Engineer: The target is a ferritin-like domain-containing protein from Hyphomicrobiales: MAIQNMNDLFLYQLKDIYFAENQIVKALPKMSEKAIAPGLSEAFDAHLTETEEHVARLNRIFELIGQQPHGEECPAIEGIIEEAEELMGQIDRENTLDAALIAAAQAVEHYEITRYGTLAAWAGALGLDEVADILMQTLEEEHAADAALTDLGTDRINAASVDEIEEFKAAAG

The starting binder is: SEEEERFLEEVKEKFGNFYAFLARRILEKGEAFLEYLEKYKDTFAPAIDLEMLDEFLKFARERLFN

Predicted complex (target, then binder):
């Protein structure tokens, strides 16, 4: 597909995030199942519900712009998810696993924040106010999800890290 | 309201469509959305001029919330 103008670029990036959101819907239940802390598992479950709504909002956007809902393969999200799964398979310590899950989830959130921020700005500049409003709603939720993960990570690191920090200091020497 | 419509038209003339959209959303959602924009303004930077966004945010805060 040739990208010749802002409308083509907007549509391409919309399809990219559509694919990404659907991949995230598949990843979140796996992350929730692996999470050790109940608060982290609950955060992933809640975000799954939000992410399913984000997909529904993208379907609405496609309808508003007269396009079929359609994803373009997103190598970036596939890479982020693949690295996360590979790392999770190597971690035995429960507190280390939760920290890795939070880090992976935040990498996903920041990818989405970047995309939705750009899409919302483009939609607004193009005068597509209803589309921009929908995109902005999702962006706000992604920022809130990232903030919640930061809070969980801060609490988790503080609670988990005394023995691990002492081990690290001893090894480093 | 007529005051809100005049404000939105002024924003559109001074700053453009994207900022008129942001202003409408501030009017609908209140100061919480303005605070959100102030906190996360860098999110839009690849697509918009941060100096203009800063100018808009100051303008909106002064006019709507003192």
């Amino acid at each position: 597909m040739a990208i010749q103008n802002m409308n083509d670029l907007f549509l391409y990036q919309l399809k990219d995030i559509y694919f990404a959101e659907n991949q995230i819907v598949k990843a979140l239940p796996k992350m929730s199942e692996k999470a050790i802390a109940p608060g982290l598992s609950e955060a992933f479950d809640a975000h799954l519900t939000e992410t399913e709504e984000h997909v529904a909002r993208l379907n609405r956007i496609f309808e508003l712009i007269g396009q079929q809902p359609h994803g373009e393969e997103c190598p970036a999200i596939e890479g982020i998810i693949e690295e996360a799964e590979e790392l999770m398979g190597q971690i035995d310590r429960e507190n280390t696993l939760d920290a890795a899950l939070i880090a992976a989830a935040q990498a996903v959130e920041h990818y989405e924040i970047t995309r939705y921020g750009t899409l919302a700005a483009w939609a607004g500049a193009l005068g597509l106010d209803e589309v921009a409003d929908i995109l902005m709603q999702t962006l706000e939720e992604e920022h809130a999800a990232d903030a919640a993960l930061t809070d969980l990570g801060t609490d988790r690191i503080n609670a988990a890290s005394v023995d691990e920090i002492e081990e690290f200091k001893a090894a480093a020497g | 309201s007529e005051e809100e419509e005049r404000f939105l038209e002024e924003v559109k003339e001074k700053f453009g469509n994207f900022y008129a959209f942001l202003a409408r959303r501030i009017l609908e959602k209140g100061e919480a959305f303005l605070e959100y924009l102030e906190k996360y303004k860098d999110t839009f930077a690849p697509a918009i001029d941060l100096e203009m966004l800063d100018e808009f945010l100051k303008f909106a805060r002064e006019r709507l919330f003192n």

Analyst: Every structure here, and every gain or loss in binding, is computed rather than measured.

Engineer: Would R25Y/A60V bind better or worse than the starting design?

Analyst: Worse, by prediction. Arg25, on the binder's second helix, forms salt bridges with target Asp133 and Glu140. Tyrosine hydrogen-bonds to Glu140 but has no charge to offer. Binder position 60 makes no steady contact either way, so the lost bridges are the likelier cause.

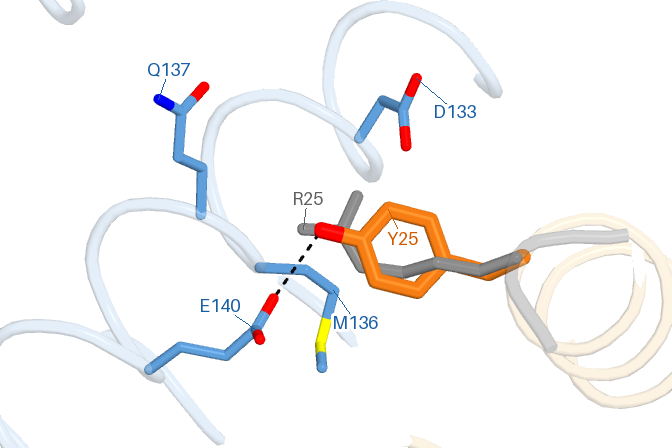
R25Y beside target Asp133, Met136 and Glu140, with the old side chain gray, the new one orange and target residues blue. Throughout, dashed lines are the polar contacts of just the one model drawn; a bond that most other predictions lack is treated as absent in the text.

Engineer: Does F21N strengthen binding?

Analyst: No, predicted binding weakens. Phe21, on the same helix, rests against target Ala132, Asp133 and Met136. Asparagine reaches only Asp129, with a hydrogen bond. New polar contacts from binder Asn17 and Lys29 apparently cannot replace the ring's coverage.

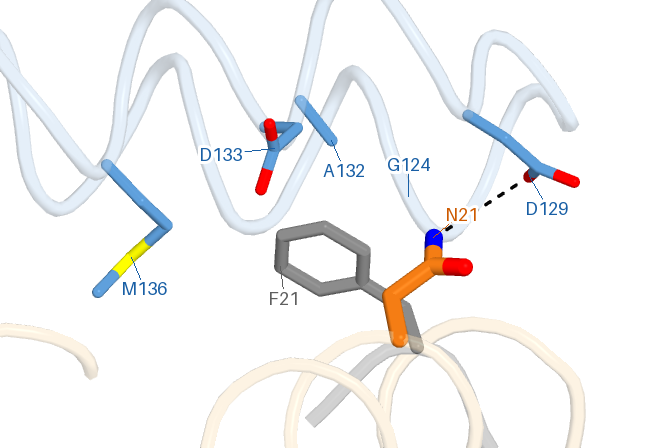
F21N with target Asp129, Ala132, Asp133 and Met136.

Engineer: Is F33Q/T43S tolerated without loss of affinity?

Analyst: Yes, and predicted affinity improves. On the binder's third helix, Phe33 lay against target Met136 and Glu140, whereas glutamine hydrogen-bonds to Glu140, plausibly suiting that acidic group better. Ser43 keeps threonine's contact with target Leu139 and hydrogen bond to His143, but no longer packs against the histidine. Neither change can take sole credit, and together they become the parent.

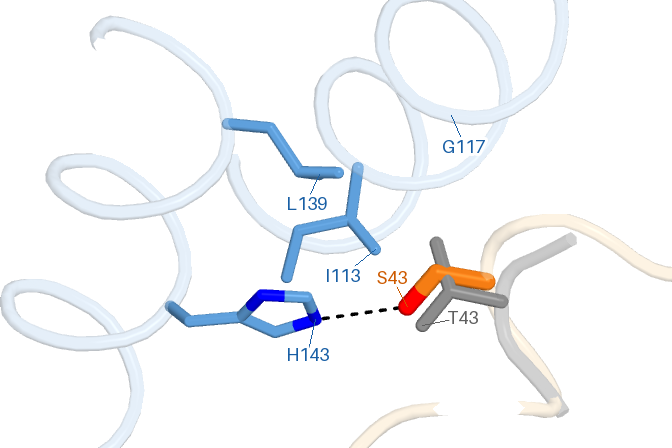
T43S with target Leu139 and His143.

Engineer: What does F21R do to binding?

Analyst: It sharply reduces predicted binding. The parent's Phe21 covers target Asp129, Ala132, Asp133 and Met136, while the arginine variant has no reliable bound arrangement. Nearby acids evidently aren't enough to make a positive charge welcome.

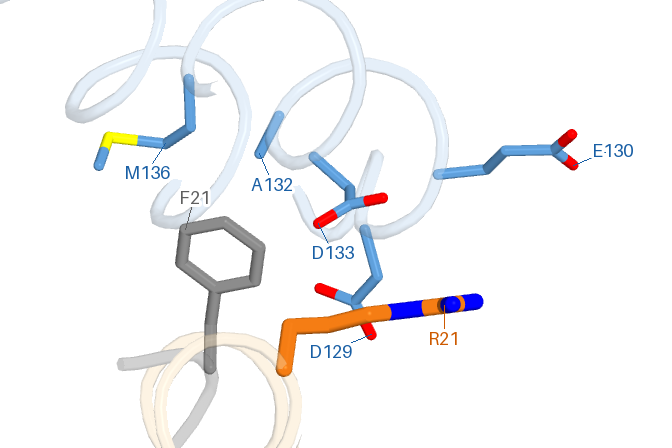
F21R with target Asp129, Ala132, Asp133 and Met136.

Engineer: Does F21K/Y36F undermine what the parent does well?

Analyst: Yes, severely in the prediction. It removes the ring at binder position 21 and the hydroxyl of Tyr36, a third-helix residue that hydrogen-bonds to target His143. The complex is too uncertain to read new contacts from, though the arginine result suggests lysine could be enough to explain it.

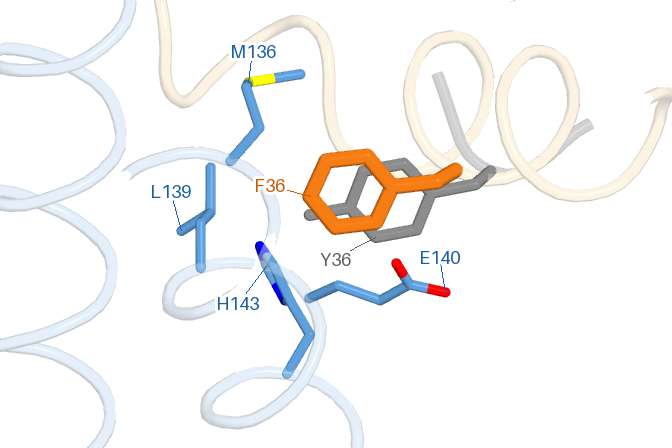
Y36F with target Met136, Leu139, Glu140 and His143.

Engineer: Should I order F21L over the parent?

Analyst: No, it's expected to bind worse. Leucine keeps target Ala132 and Asp133 but loses Asp129 and Met136, although binder Leu22 picks up the methionine. Being hydrophobic seems insufficient without the ring's breadth.

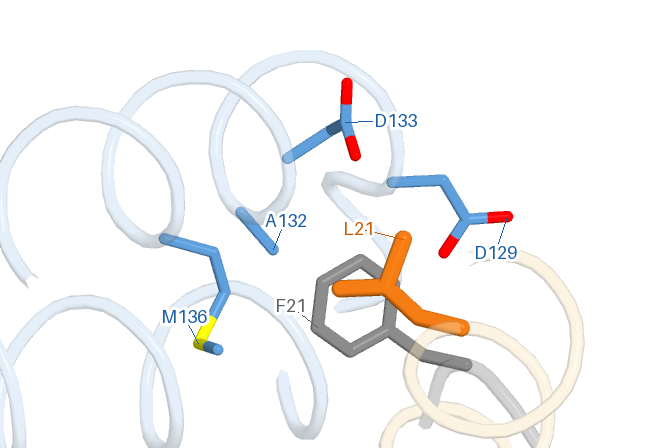
F21L with target Asp129, Ala132, Asp133 and Met136.

Engineer: Does Y40T tighten binding?

Analyst: No, modelled binding gets weaker. Both side chains touch target His143 from the binder's third helix, so the contacts alone don't explain it. An aromatic ring may cover histidine better than a short branch.

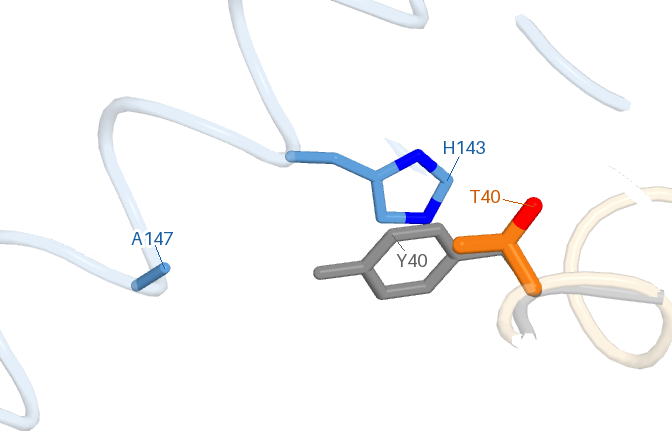
Y40T with target His143 and Ala147.

Engineer: Is R25A tolerated?

Analyst: No, much of the predicted affinity is lost, and the binder can't be placed with confidence. Alanine can supply neither arginine's salt bridges to target Asp133 and Glu140 nor its contact with Met136, suggesting that these anchor the complex.

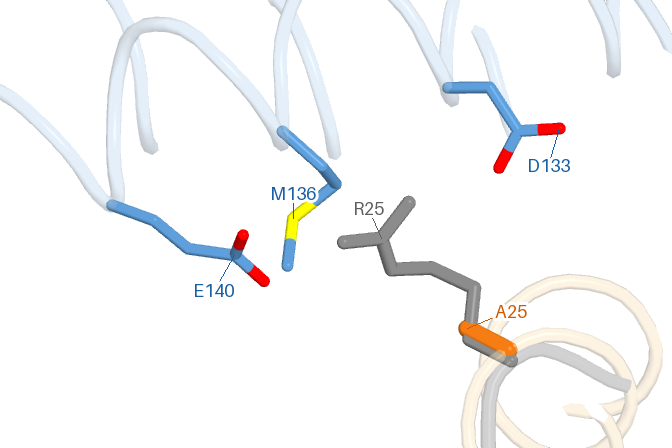
R25A laid onto the parent's pose, with target Asp133, Met136 and Glu140.

Engineer: Summarise the effect of F44L/A47E.

Analyst: Reduced binding is predicted. Phe44, on the binder's third helix, lies against target Gly117, Met136 and Leu139, while leucine only grazes Leu139. In the following loop, Ala47 touches target Thr118, but glutamate instead contacts and hydrogen-bonds to Trp122. Binder Ser43 also loses Leu139. Thinner packing may be responsible, but either change could contribute.

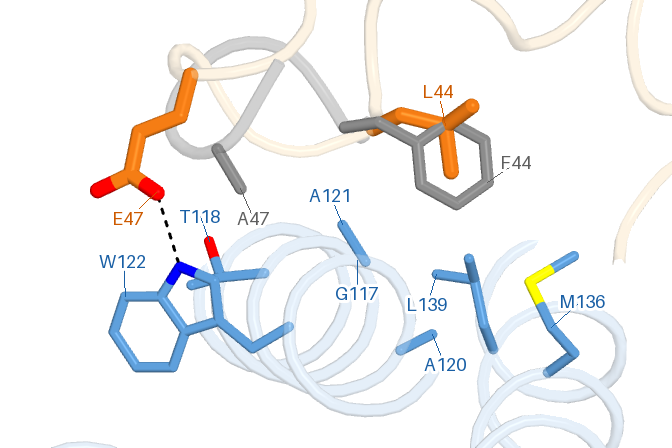
F44L/A47E with target Gly117, Thr118, Trp122, Met136 and Leu139.

Engineer: Does Y36W undercut the parent?

Analyst: No, it improves on the parent's predicted binding. Tryptophan gives up tyrosine's hydrogen bond to target His143, yet still lies against Glu140 and His143 and adds Met136 and Leu139. Covering those nonpolar side chains seems worth more than the bond. This becomes the parent.

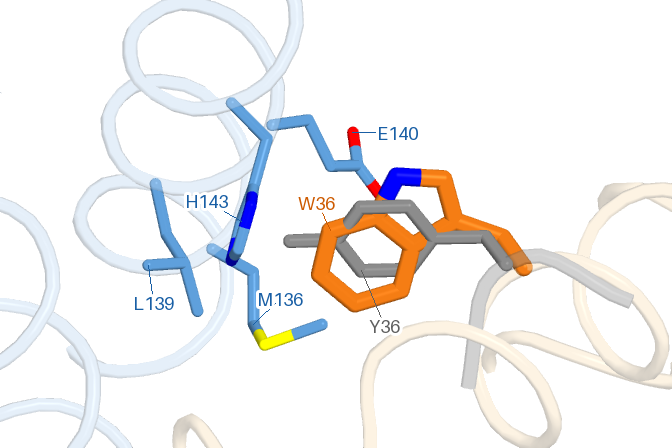
Y36W with target Met136, Leu139, Glu140 and His143.

Engineer: Would Q33I bind better or worse?

Analyst: Far worse, by prediction. Gln33 hydrogen-bonds to target Glu140, which isoleucine merely brushes. Together with the earlier move away from phenylalanine, that suggests a polar side chain fits best beside this acid.

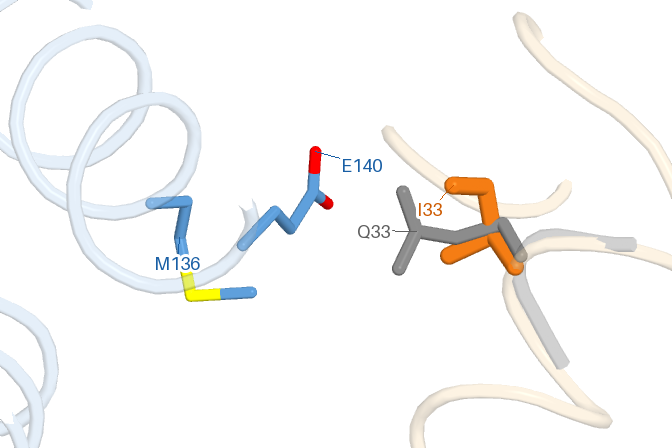
Q33I with target Met136 and Glu140.

Engineer: Does Y40T strengthen binding now that the parent has Trp36?

Analyst: No, computed binding falls steeply. Threonine again touches target His143, but binder Gln33 loses its hydrogen bond to Glu140. Tyr40 may help position its neighbours along the helix.

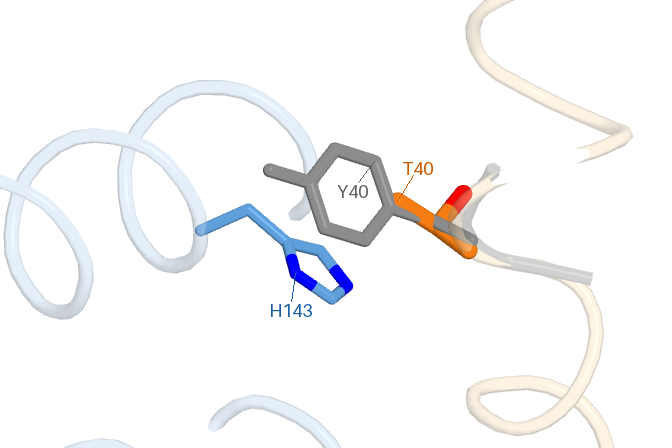
Y40T with target His143.

Engineer: Is P46G tolerated?

Analyst: Yes, and predicted affinity rises. Proline and glycine in this binder loop both make only glancing contact with target Thr118, so contacts don't explain the gain. A freer backbone might let the loop settle. This is the new parent.

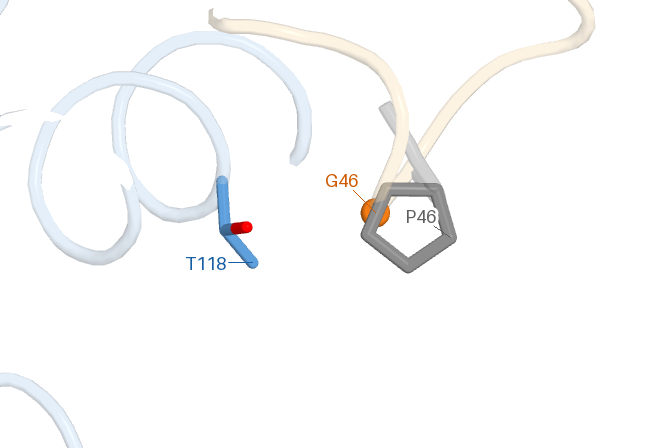
P46G with target Thr118.

Engineer: What is the consequence of R25K?

Analyst: Lower predicted binding. Lysine keeps the salt bridge to target Asp133 but loses Glu140 and Met136, even though binder Lys29 now pairs with Glu140. Arginine's longer reach and broad charged tip probably let it engage all three.

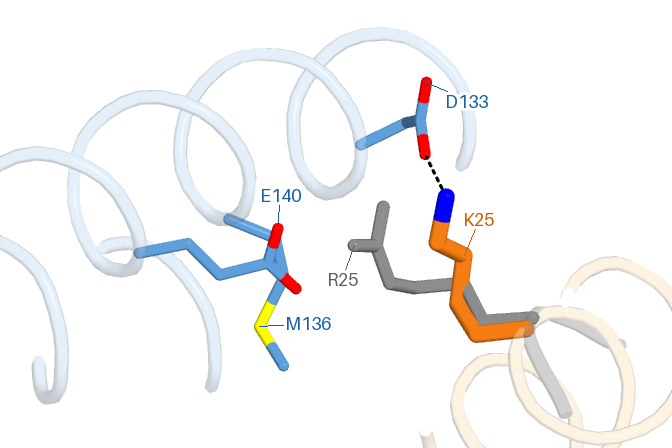
R25K with target Asp133, Met136 and Glu140.

Engineer: Does F18M undermine the parent?

Analyst: Yes, modelled binding drops. Phe18, on the binder's second helix, lies over target Ala121 and Gly124. Methionine keeps both and adds Ala125, but a rigid ring may suit these small residues better. Binder Glu28 also sits close to target Asp133, a possible repulsion.

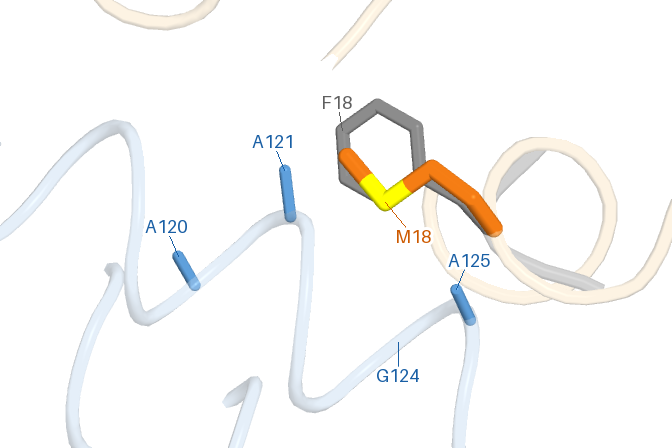
F18M with target Ala121, Gly124 and Ala125.

Engineer: Is A47L worth ordering over the parent?

Analyst: No, it's predicted to bind much worse. Like glutamate earlier, leucine trades alanine's contact with target Thr118 for Trp122, and binder Glu28 again nears target Asp133. Extra bulk in this loop may shift the binder's seating.

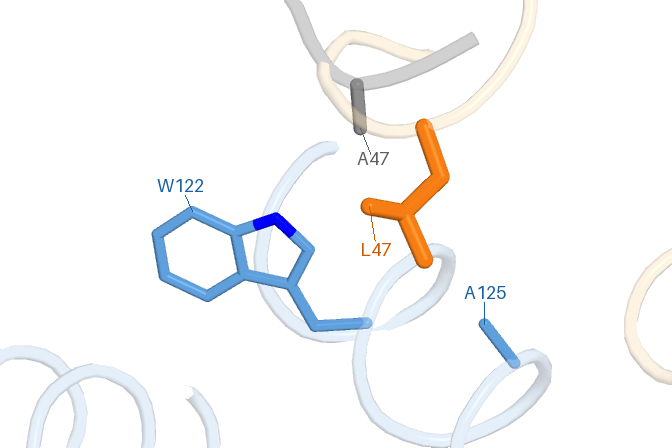
A47L with the parent laid onto the new pose, beside target Trp122 and Ala125.

Engineer: Which design comes out best?

Analyst: The one carrying F33Q/Y36W/T43S/P46G, with a confidently modelled interface and far better predicted binding than the start: SEEEERFLEEVKEKFGNFYAFLARRILEKGEAQLEWLEKYKDSFAGAIDLEMLDEFLKFARERLFN

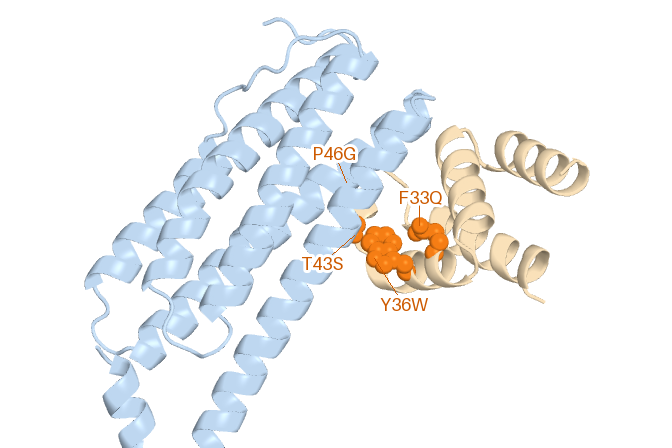
The final complex, with the target pale blue, the binder pale orange and side chains that differ from the start as orange spheres.

Engineer: What does this target want from a binder?

Analyst: The predictions favor aromatic rings across its helical face: binder Phe18 over target Ala121 and Gly124, Phe21 over Ala132 and Met136, Trp36 from Met136 to His143, Tyr40 against His143, and probably Phe44 over Gly117, Met136 and Leu139.

They also favor binder Arg25 bridging target Asp133 and Glu140, and small residues at binder positions 46 and 47 near target Thr118. Binder Ser43 hydrogen-bonds to target His143. Glutamine beats isoleucine at binder position 33, although its bond to Glu140 doesn't persist in the final model.

On these predictions, avoid shrinking the rings, putting positive charge at binder position 21, replacing Arg25 even with lysine, or adding bulk at position 47.